# Antibody mutations against a Bacillales CxxH/CxxC protein

The surface this antibody Fv covers on its target, a CxxH/CxxC protein from Bacillales, centres on a cysteine-bearing loop, with an acidic patch on one side and a short helical stretch on the other. No binding measurements enter into what follows: every structure and effect is a prediction.

Target: MGYNKINTIMKGFLSMIYCCLDDVDLALEAIVDKTQLAPVIDQIPKEEQLSTRCEYCGAPAVYIVTNSHSHTECGQ

Starting Fv: VH: EVQLQQSGAELVRPGASVKLSCTASGFTITSSYIHWVKQRPEQGLEWIGRIDVEKGYTRYAPKFQDKATITADTSSNTAYLQLSSLTSEDTAVYYCTRDDEDTIGKLDYWGQGTTLTVSS VL: DIQMTQTTSSLSASLGDRVTISCRASQDVDGYLNWYQQKPDGTVKLLIYYADNLESGVPSRFSGSGSGTDYSLTISNLEQEDIATYFCQQSGSSYVTFGGGTKLEIK

Predicted complex (target, then binder):
Amino acid sequence: MGYNKINTIMKGFLSMIYCCLDDVDLALEAIVDKTQLAPVIDQIPKEEQLSTRCEYCGAPAVYIVTNSHSHTECGQ
Amino acid sequence: EVQLQQSGAELVRPGASVKLSCTASGFTITSSYIHWVKQRPEQGLEWIGRIDVEKGYTRYAPKFQDKATITADTSSNTAYLQLSSLTSEDTAVYYCTRDDEDTIGKLDYWGQGTTLTVSS
Amino acid sequence: DIQMTQTTSSLSASLGDRVTISCRASQDVDGYLNWYQQKPDGTVKLLIYYADNLESGVPSRFSGSGSGTDYSLTISNLEQEDIATYFCQQSGSSYVTFGGGTKLEIK
């Protein structure tokens, strides 16, 4: 059985992918494939966009795609 | 100290394929994106595409999607541009250039260019 | 697809002049706009990045300005070595595009 008593450790944990507008579909598919969870998409705050590259193409990132609703609310 | 050394001039026949090389010194290409740029005689610069050398992801301009293939070999610190089904429209100088990881989209070092002539 | 337009394809000026080269993007590139110099021998060199930052080793007589869709490169106190073609380039999207270039000659 590939299902062990610690199967919760094998799962897709908090995952996040930064992406540009053109690559958002790639990011969504990757989160689903990696975590088997419904992805969440949020826009990166403008001040972070200047320093963050798209995972796939290196252009400025505009979105963050996660398997968690809480990534953007950390510490407010 | 940072240099991109490109392979020598190529003379090829229509319908053939060619593979141009761009060898880096003074830095490791896995820390960079490598871009390729085309310039036809007496014309401007035309972006072909880029590779994220660490991750292997590529992005091409739409007109080059079926023409160009960009690869890299980290063991030789070399990026490649392969062009297929060559025609007279592919006669140009081809440049490789480094995209500095710290500043998005800044092409800070350029190779010397490789002249490709496609002659019938 | 973001088009970059340099409406002036050729420009003549005298030594010591102040020259301004314009570049217009078909849509907002959010300051992701760079300027390059290509010498007659084909050598390409970065001058300005992110609209107005001077690349290390580039003379301070070069400066960049602009925002949104409209950008300019200014060369003050023009020198003989400034004979070149100048290209703008945007990197604000997943595709890179260059302007058509402005050839600068000394009269």

Numbering runs sequentially along each chain rather than following an antibody scheme. Antibody residues are labelled heavy-chain or light-chain, and the rest belong to the target. Each trial modifies the incumbent, the best design so far, and is compared with it.

## Trial 1: heavy-chain Y57F

Heavy-chain Y57F scores below the starting design, which remains the incumbent. The CDR-H2 tyrosine lies against target E55 and Y56, whereas the phenylalanine variant cannot be placed reliably. Only a hydroxyl is removed, so a polar tip may suit this spot, although the original contacts show no hydrogen bond to explain the loss.

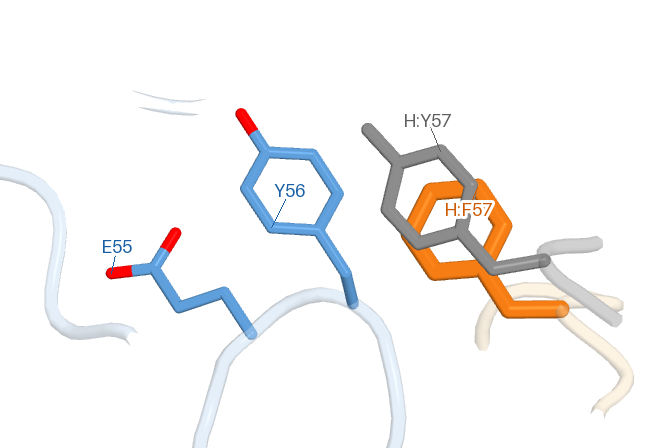
Heavy-chain Y57F beside target E55 and Y56, with the old side chain gray, the new one orange and target residues blue. In every panel, a dashed line is a polar contact in that particular model; only those that persist from model to model count as bonds in the text.

## Trial 2: heavy-chain R50K

Heavy-chain R50K comes out about level in the prediction and is not adopted. Like arginine, lysine rests against target C57 and hydrogen-bonds to its backbone, suggesting that either long, positive donor can serve in this CDR-H2 position. Nearby, heavy-chain Y33 gains contacts with C57 and G58, while heavy-chain T103 loses its backbone hydrogen bond to R53.

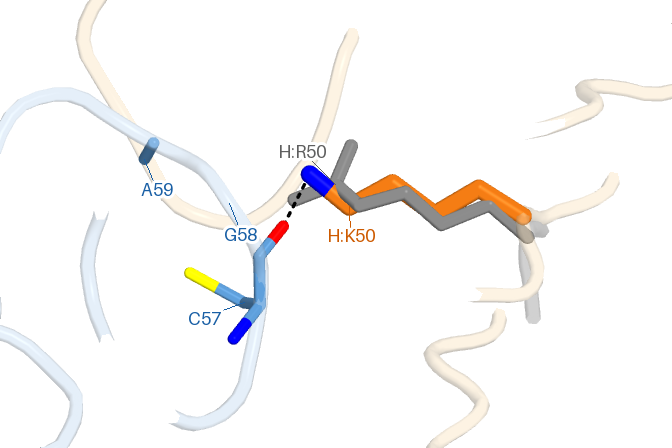
Heavy-chain R50K with target C57, G58 and A59.

## Trial 3: heavy-chain R59G

Heavy-chain R59G falls far behind in the prediction and is dropped. This CDR-H2 arginine forms a salt bridge with target D23 and leans on C57. Glycine can do neither, and may loosen the backbone as well, which probably explains why no dependable binding mode emerges.

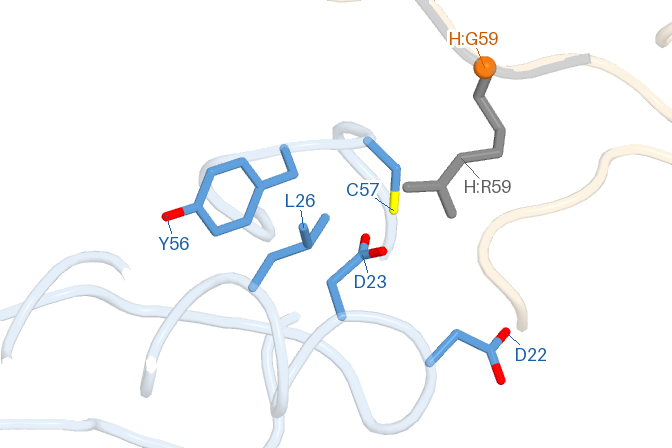
Heavy-chain R59G overlaid on the earlier pose, with target D22, D23, Y56 and C57.

## Trial 4: heavy-chain I104F

Heavy-chain I104F scores below the incumbent, so isoleucine stays. In CDR-H3 it nestles against target S51, T52, R53 and P60; with phenylalanine, the complex becomes uncertain. Both residues are hydrophobic, so the likely problem is shape, with a flat ring fitting less well than a compact, branched chain.

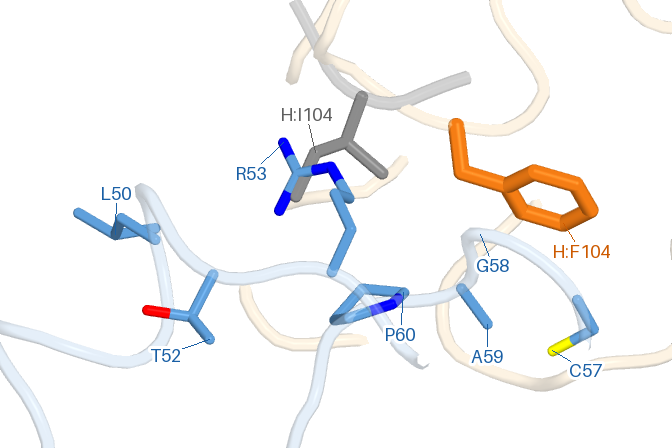
Heavy-chain I104F near target L50, T52, R53 and P60.

## Trial 5: heavy-chain I104D and light-chain D30Y

Heavy-chain I104D with light-chain D30Y comes out far behind in the prediction, and both are discarded. The first puts a charge where isoleucine supplied nonpolar packing, and the second replaces a CDR-L1 aspartate that has no persistent target contact. The variant has no reliable placement. Burying a carboxylate is a plausible cost, but the two effects cannot be separated.

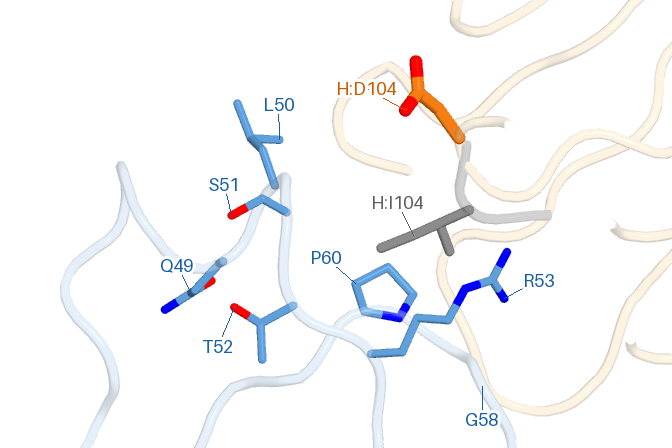
Heavy-chain I104D overlaid on the earlier pose, with target L50, S51, T52, R53 and P60.

## Trial 6: heavy-chain Y57R and light-chain S93R

Heavy-chain Y57R plus light-chain S93R scores above the starting design and becomes the incumbent. Heavy-chain R57 trades the tyrosine's packing for a hydrogen bond to the backbone of target E55. In CDR-L3, where serine only grazed A59, light-chain R93 lies against L21 and D22 and forms a salt bridge with D22.

Elsewhere, heavy-chain I104 gains packing and a backbone hydrogen bond with L50, and light-chain Y32 hydrogen-bonds to Q49. The heavy-chain K55 salt bridge to E55 disappears, as do hydrogen bonds from heavy-chain T103 to R53 and light-chain S94 to D22. Long, positive side chains plausibly suit these acidic parts of the target, though the gain belongs to the pair.

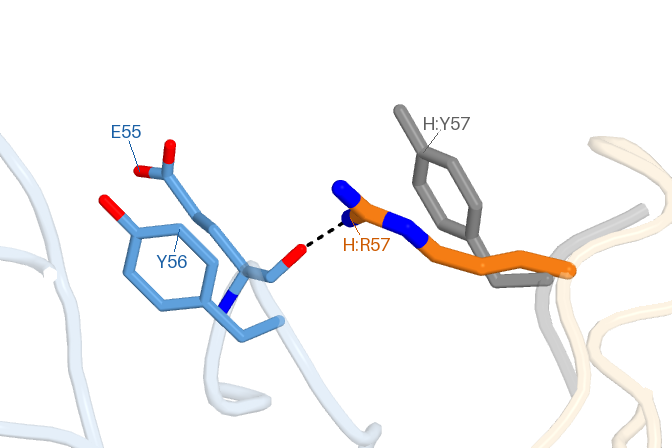
Heavy-chain Y57R with target E55 and Y56, the old binder overlaid on the new pose.

## Trial 7: light-chain Y32K

Light-chain Y32K scores far below the incumbent and is set aside. The CDR-L1 tyrosine covers target L50 and P60 while hydrogen-bonding to Q49, and with lysine no convincing complex forms. A flexible, charged chain is probably a poor substitute for a broad ring on this nonpolar patch.

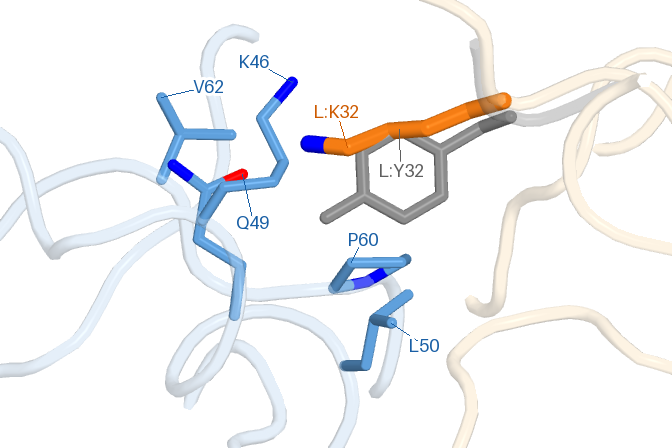
Light-chain Y32K overlaid on the earlier pose, with target Q49, L50 and P60.

## Trial 8: light-chain Y32E and Y50N

Together, light-chain Y32E and Y50N land far behind in the prediction, leaving the incumbent unchanged. Both tyrosines touch target L50, and the second, in CDR-L2, also meets K46. Smaller polar replacements remove that aromatic cover, and the docking becomes unreliable. This fits a need for nonpolar surface around L50, without showing which mutation costs more.

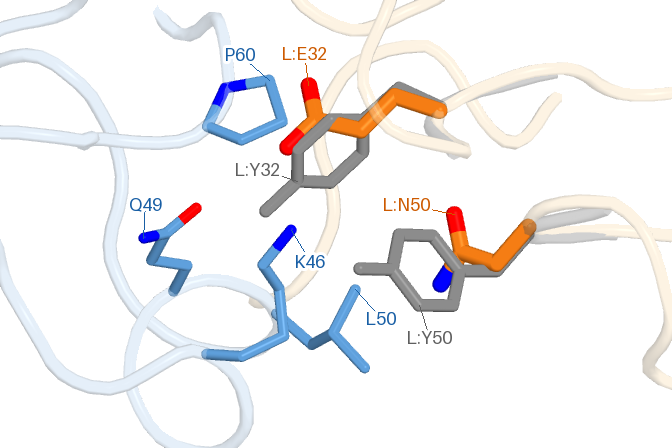
Light-chain Y32E and Y50N overlaid on the earlier pose, with target K46, Q49, L50 and P60.

## Trial 9: heavy-chain D100S and light-chain G92Y

Heavy-chain D100S combined with light-chain G92Y scores below the incumbent, and neither is kept. The CDR-H3 aspartate only brushes target R53, as the CDR-L3 glycine does P60. Neither replacement holds a lasting contact, and the antibody docks differently. Lost charge near R53 or crowding by the tyrosine could be responsible, but the contacts do not settle it.

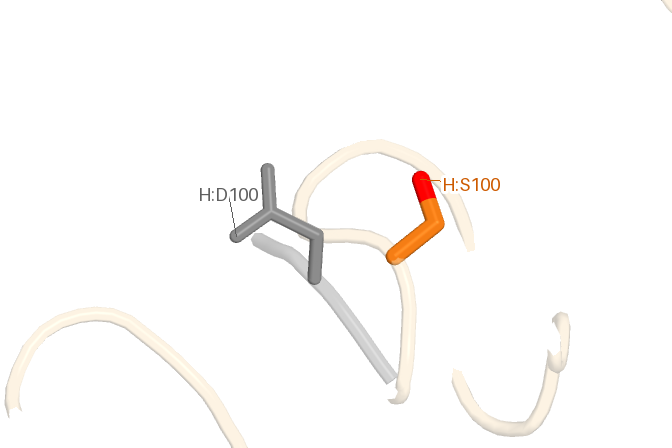
Heavy-chain D100S, the old binder overlaid on the new pose, with no target residue near enough to draw.

## Trial 10: heavy-chain G105I

Heavy-chain G105I comes out ahead in the prediction and is carried forward. Glycine made no stable contact from this CDR-H3 position, whereas isoleucine reaches target R53, A59 and P60. Its neighbour, heavy-chain I104, gives up packing against S51 and T52 and its backbone hydrogen bond with L50. The new nonpolar contact, perhaps helped by a stiffer loop, appears to outweigh those losses.

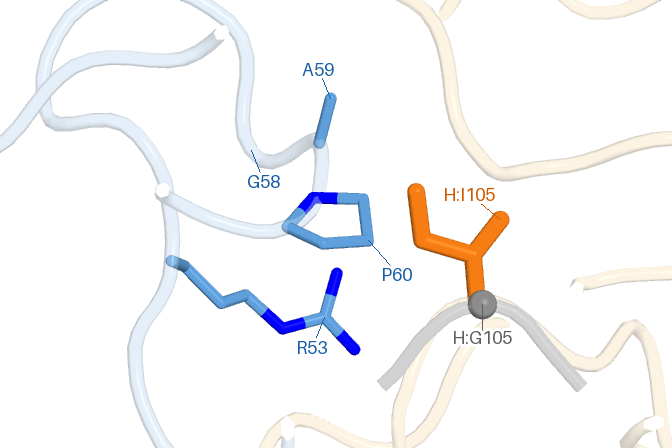
Heavy-chain G105I with target R53, G58, A59 and P60.

## Trial 11: light-chain R93V

Light-chain R93V scores far below the incumbent, which keeps its arginine. That side chain rests on target L21 and pairs with D22; valine is short and uncharged, and the variant has no trustworthy placement. The lost salt bridge probably matters. However, the starting design docked with serine here, so valine's branched, nonpolar shape may add a cost of its own.

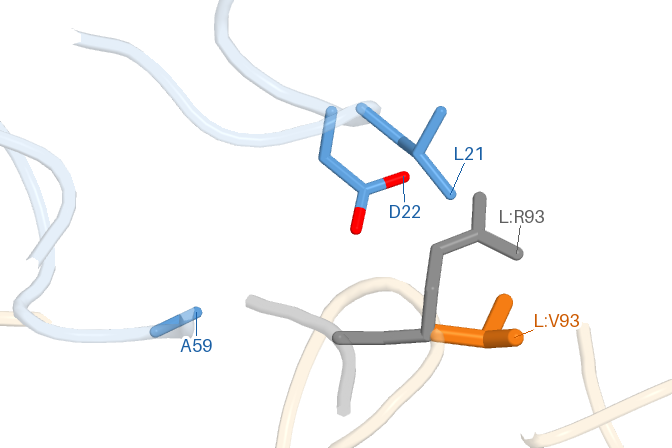
Light-chain R93V overlaid on the earlier pose, with target L21, D22 and A59.

## Trial 12: heavy-chain T103A

Heavy-chain T103A scores above the incumbent and replaces it. By this stage the CDR-H3 threonine has regained its backbone hydrogen bond to target R53, and alanine keeps that bond. The contacts therefore do not explain the gain, though a smaller side chain might let the loop settle more easily.

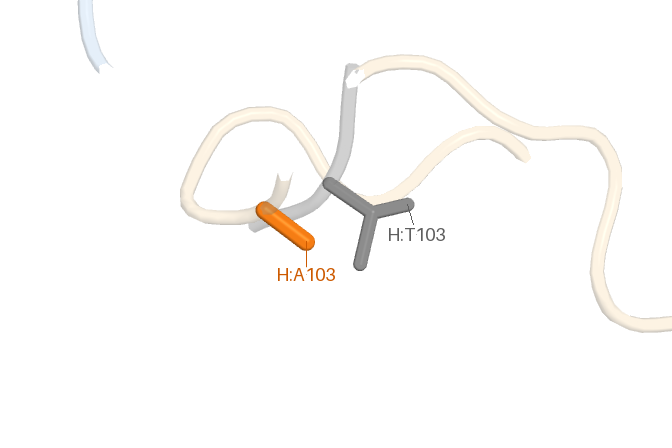
Heavy-chain T103A, with no target residue close enough to be shown.

## Trial 13: heavy-chain E101A and I104F

Heavy-chain E101A with I104F comes out behind in the prediction and is not retained. Position 101 in this chain only skims target R53 with either side chain, while phenylalanine loosens the contact isoleucine had with L50. Heavy-chain D100 and A103 lose their backbone hydrogen bonds to R53, although heavy-chain D102 gains one and heavy-chain A103 now touches L50. Heavy-chain R50 also ends up near R53, where like charges may repel. The pair seems to disturb how CDR-H3 holds the target.

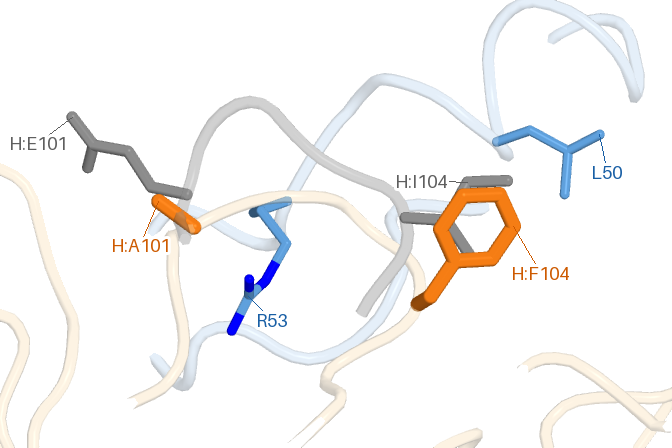
Heavy-chain E101A and I104F with target L50 and R53.

## Trial 14: heavy-chain I104F

Heavy-chain I104F alone also scores below the incumbent, so isoleucine remains. The ring does pack against target L50, and heavy-chain A103 gains a backbone hydrogen bond there. However, the backbone bond to R53 passes from heavy-chain A103 to D102, and heavy-chain R50 again approaches that positive residue. Phenylalanine thus carries a cost without heavy-chain E101A, probably because the loop must shift to accommodate it.

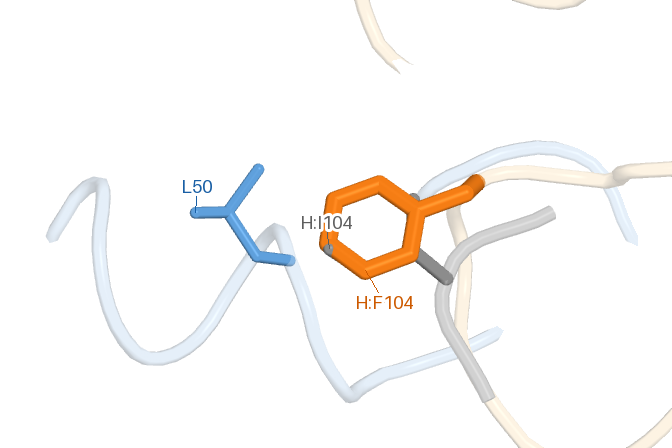
Heavy-chain I104F beside target L50.

## Trial 15: heavy-chain Y33R

Heavy-chain Y33R ends up far behind in the prediction and is rejected. The CDR-H1 tyrosine lies against target R53 and G58, and the arginine variant finds no reliable binding mode. Losing the flat ring while placing a positive charge beside R53 is the likely reason.

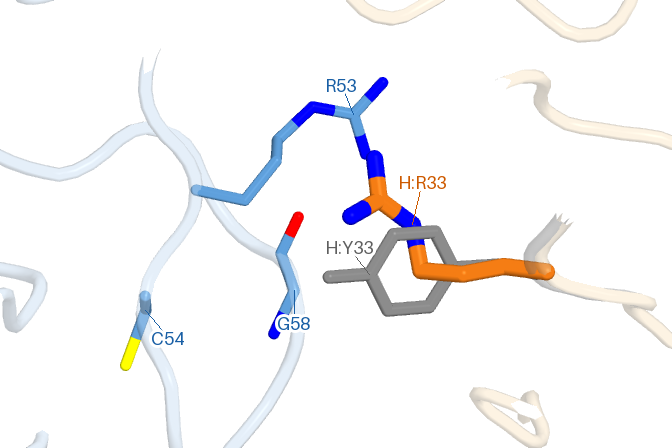
Heavy-chain Y33R overlaid on the earlier pose, with target R53, C54 and G58.

## Trial 16: light-chain Y50L

Light-chain Y50L scores below the incumbent, and tyrosine is kept. Leucine still touches target L50, and light-chain D30 and Y32 gain contacts around K46 and Q49. On the central loop, though, heavy-chain A103 and I105 lose contact with R53, and heavy-chain R50 with G58. The tyrosine may help set the docking angle in a way leucine cannot.

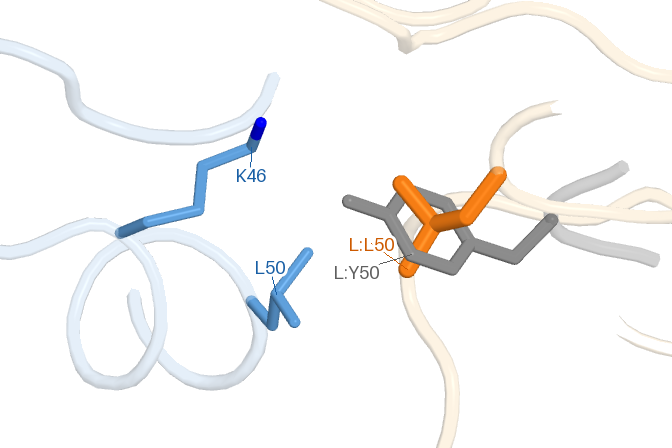
Light-chain Y50L with target K46 and L50.

## The resulting design and what the target favors

The best design comes from trial 12 and carries heavy-chain Y57R, T103A and G105I with light-chain S93R. It comes out far ahead of the start in the prediction, with a confidently modelled interface.

Final Fv: VH: EVQLQQSGAELVRPGASVKLSCTASGFTITSSYIHWVKQRPEQGLEWIGRIDVEKGRTRYAPKFQDKATITADTSSNTAYLQLSSLTSEDTAVYYCTRDDEDAIIKLDYWGQGTTLTVSS VL: DIQMTQTTSSLSASLGDRVTISCRASQDVDGYLNWYQQKPDGTVKLLIYYADNLESGVPSRFSGSGSGTDYSLTISNLEQEDIATYFCQQSGRSYVTFGGGTKLEIK

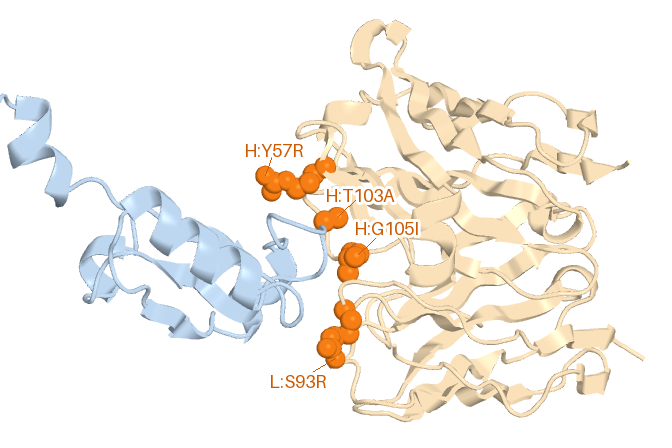
The whole final complex, with the target pale blue, the binder pale orange and side chains that differ from the start as orange spheres.

The predictions favor long, positive side chains along the acidic patch and the loop backbone. Light-chain R93 pairs with target D22 and heavy-chain R59 with D23, while heavy-chain R57 and R50 hydrogen-bond to the backbones of E55 and C57. Lysine does about as well at heavy-chain position 50.

Target R53 is best met by a negative charge at heavy-chain D99, backbone hydrogen bonds from heavy-chain D100 and a small A103, and packing from heavy-chain Y33 and I105. Around L50 and P60, the preference is for light-chain Y32 and Y50 alongside branched, nonpolar heavy-chain I104 and I105. Light-chain D30 adds a salt bridge to K46 at the edge.

The predictions argue against shortening the arginines that face D22 and D23, replacing the tyrosines over R53 and L50 with charged residues, or assuming that one hydrophobic side chain can stand in for another at heavy-chain 104 or light-chain 50.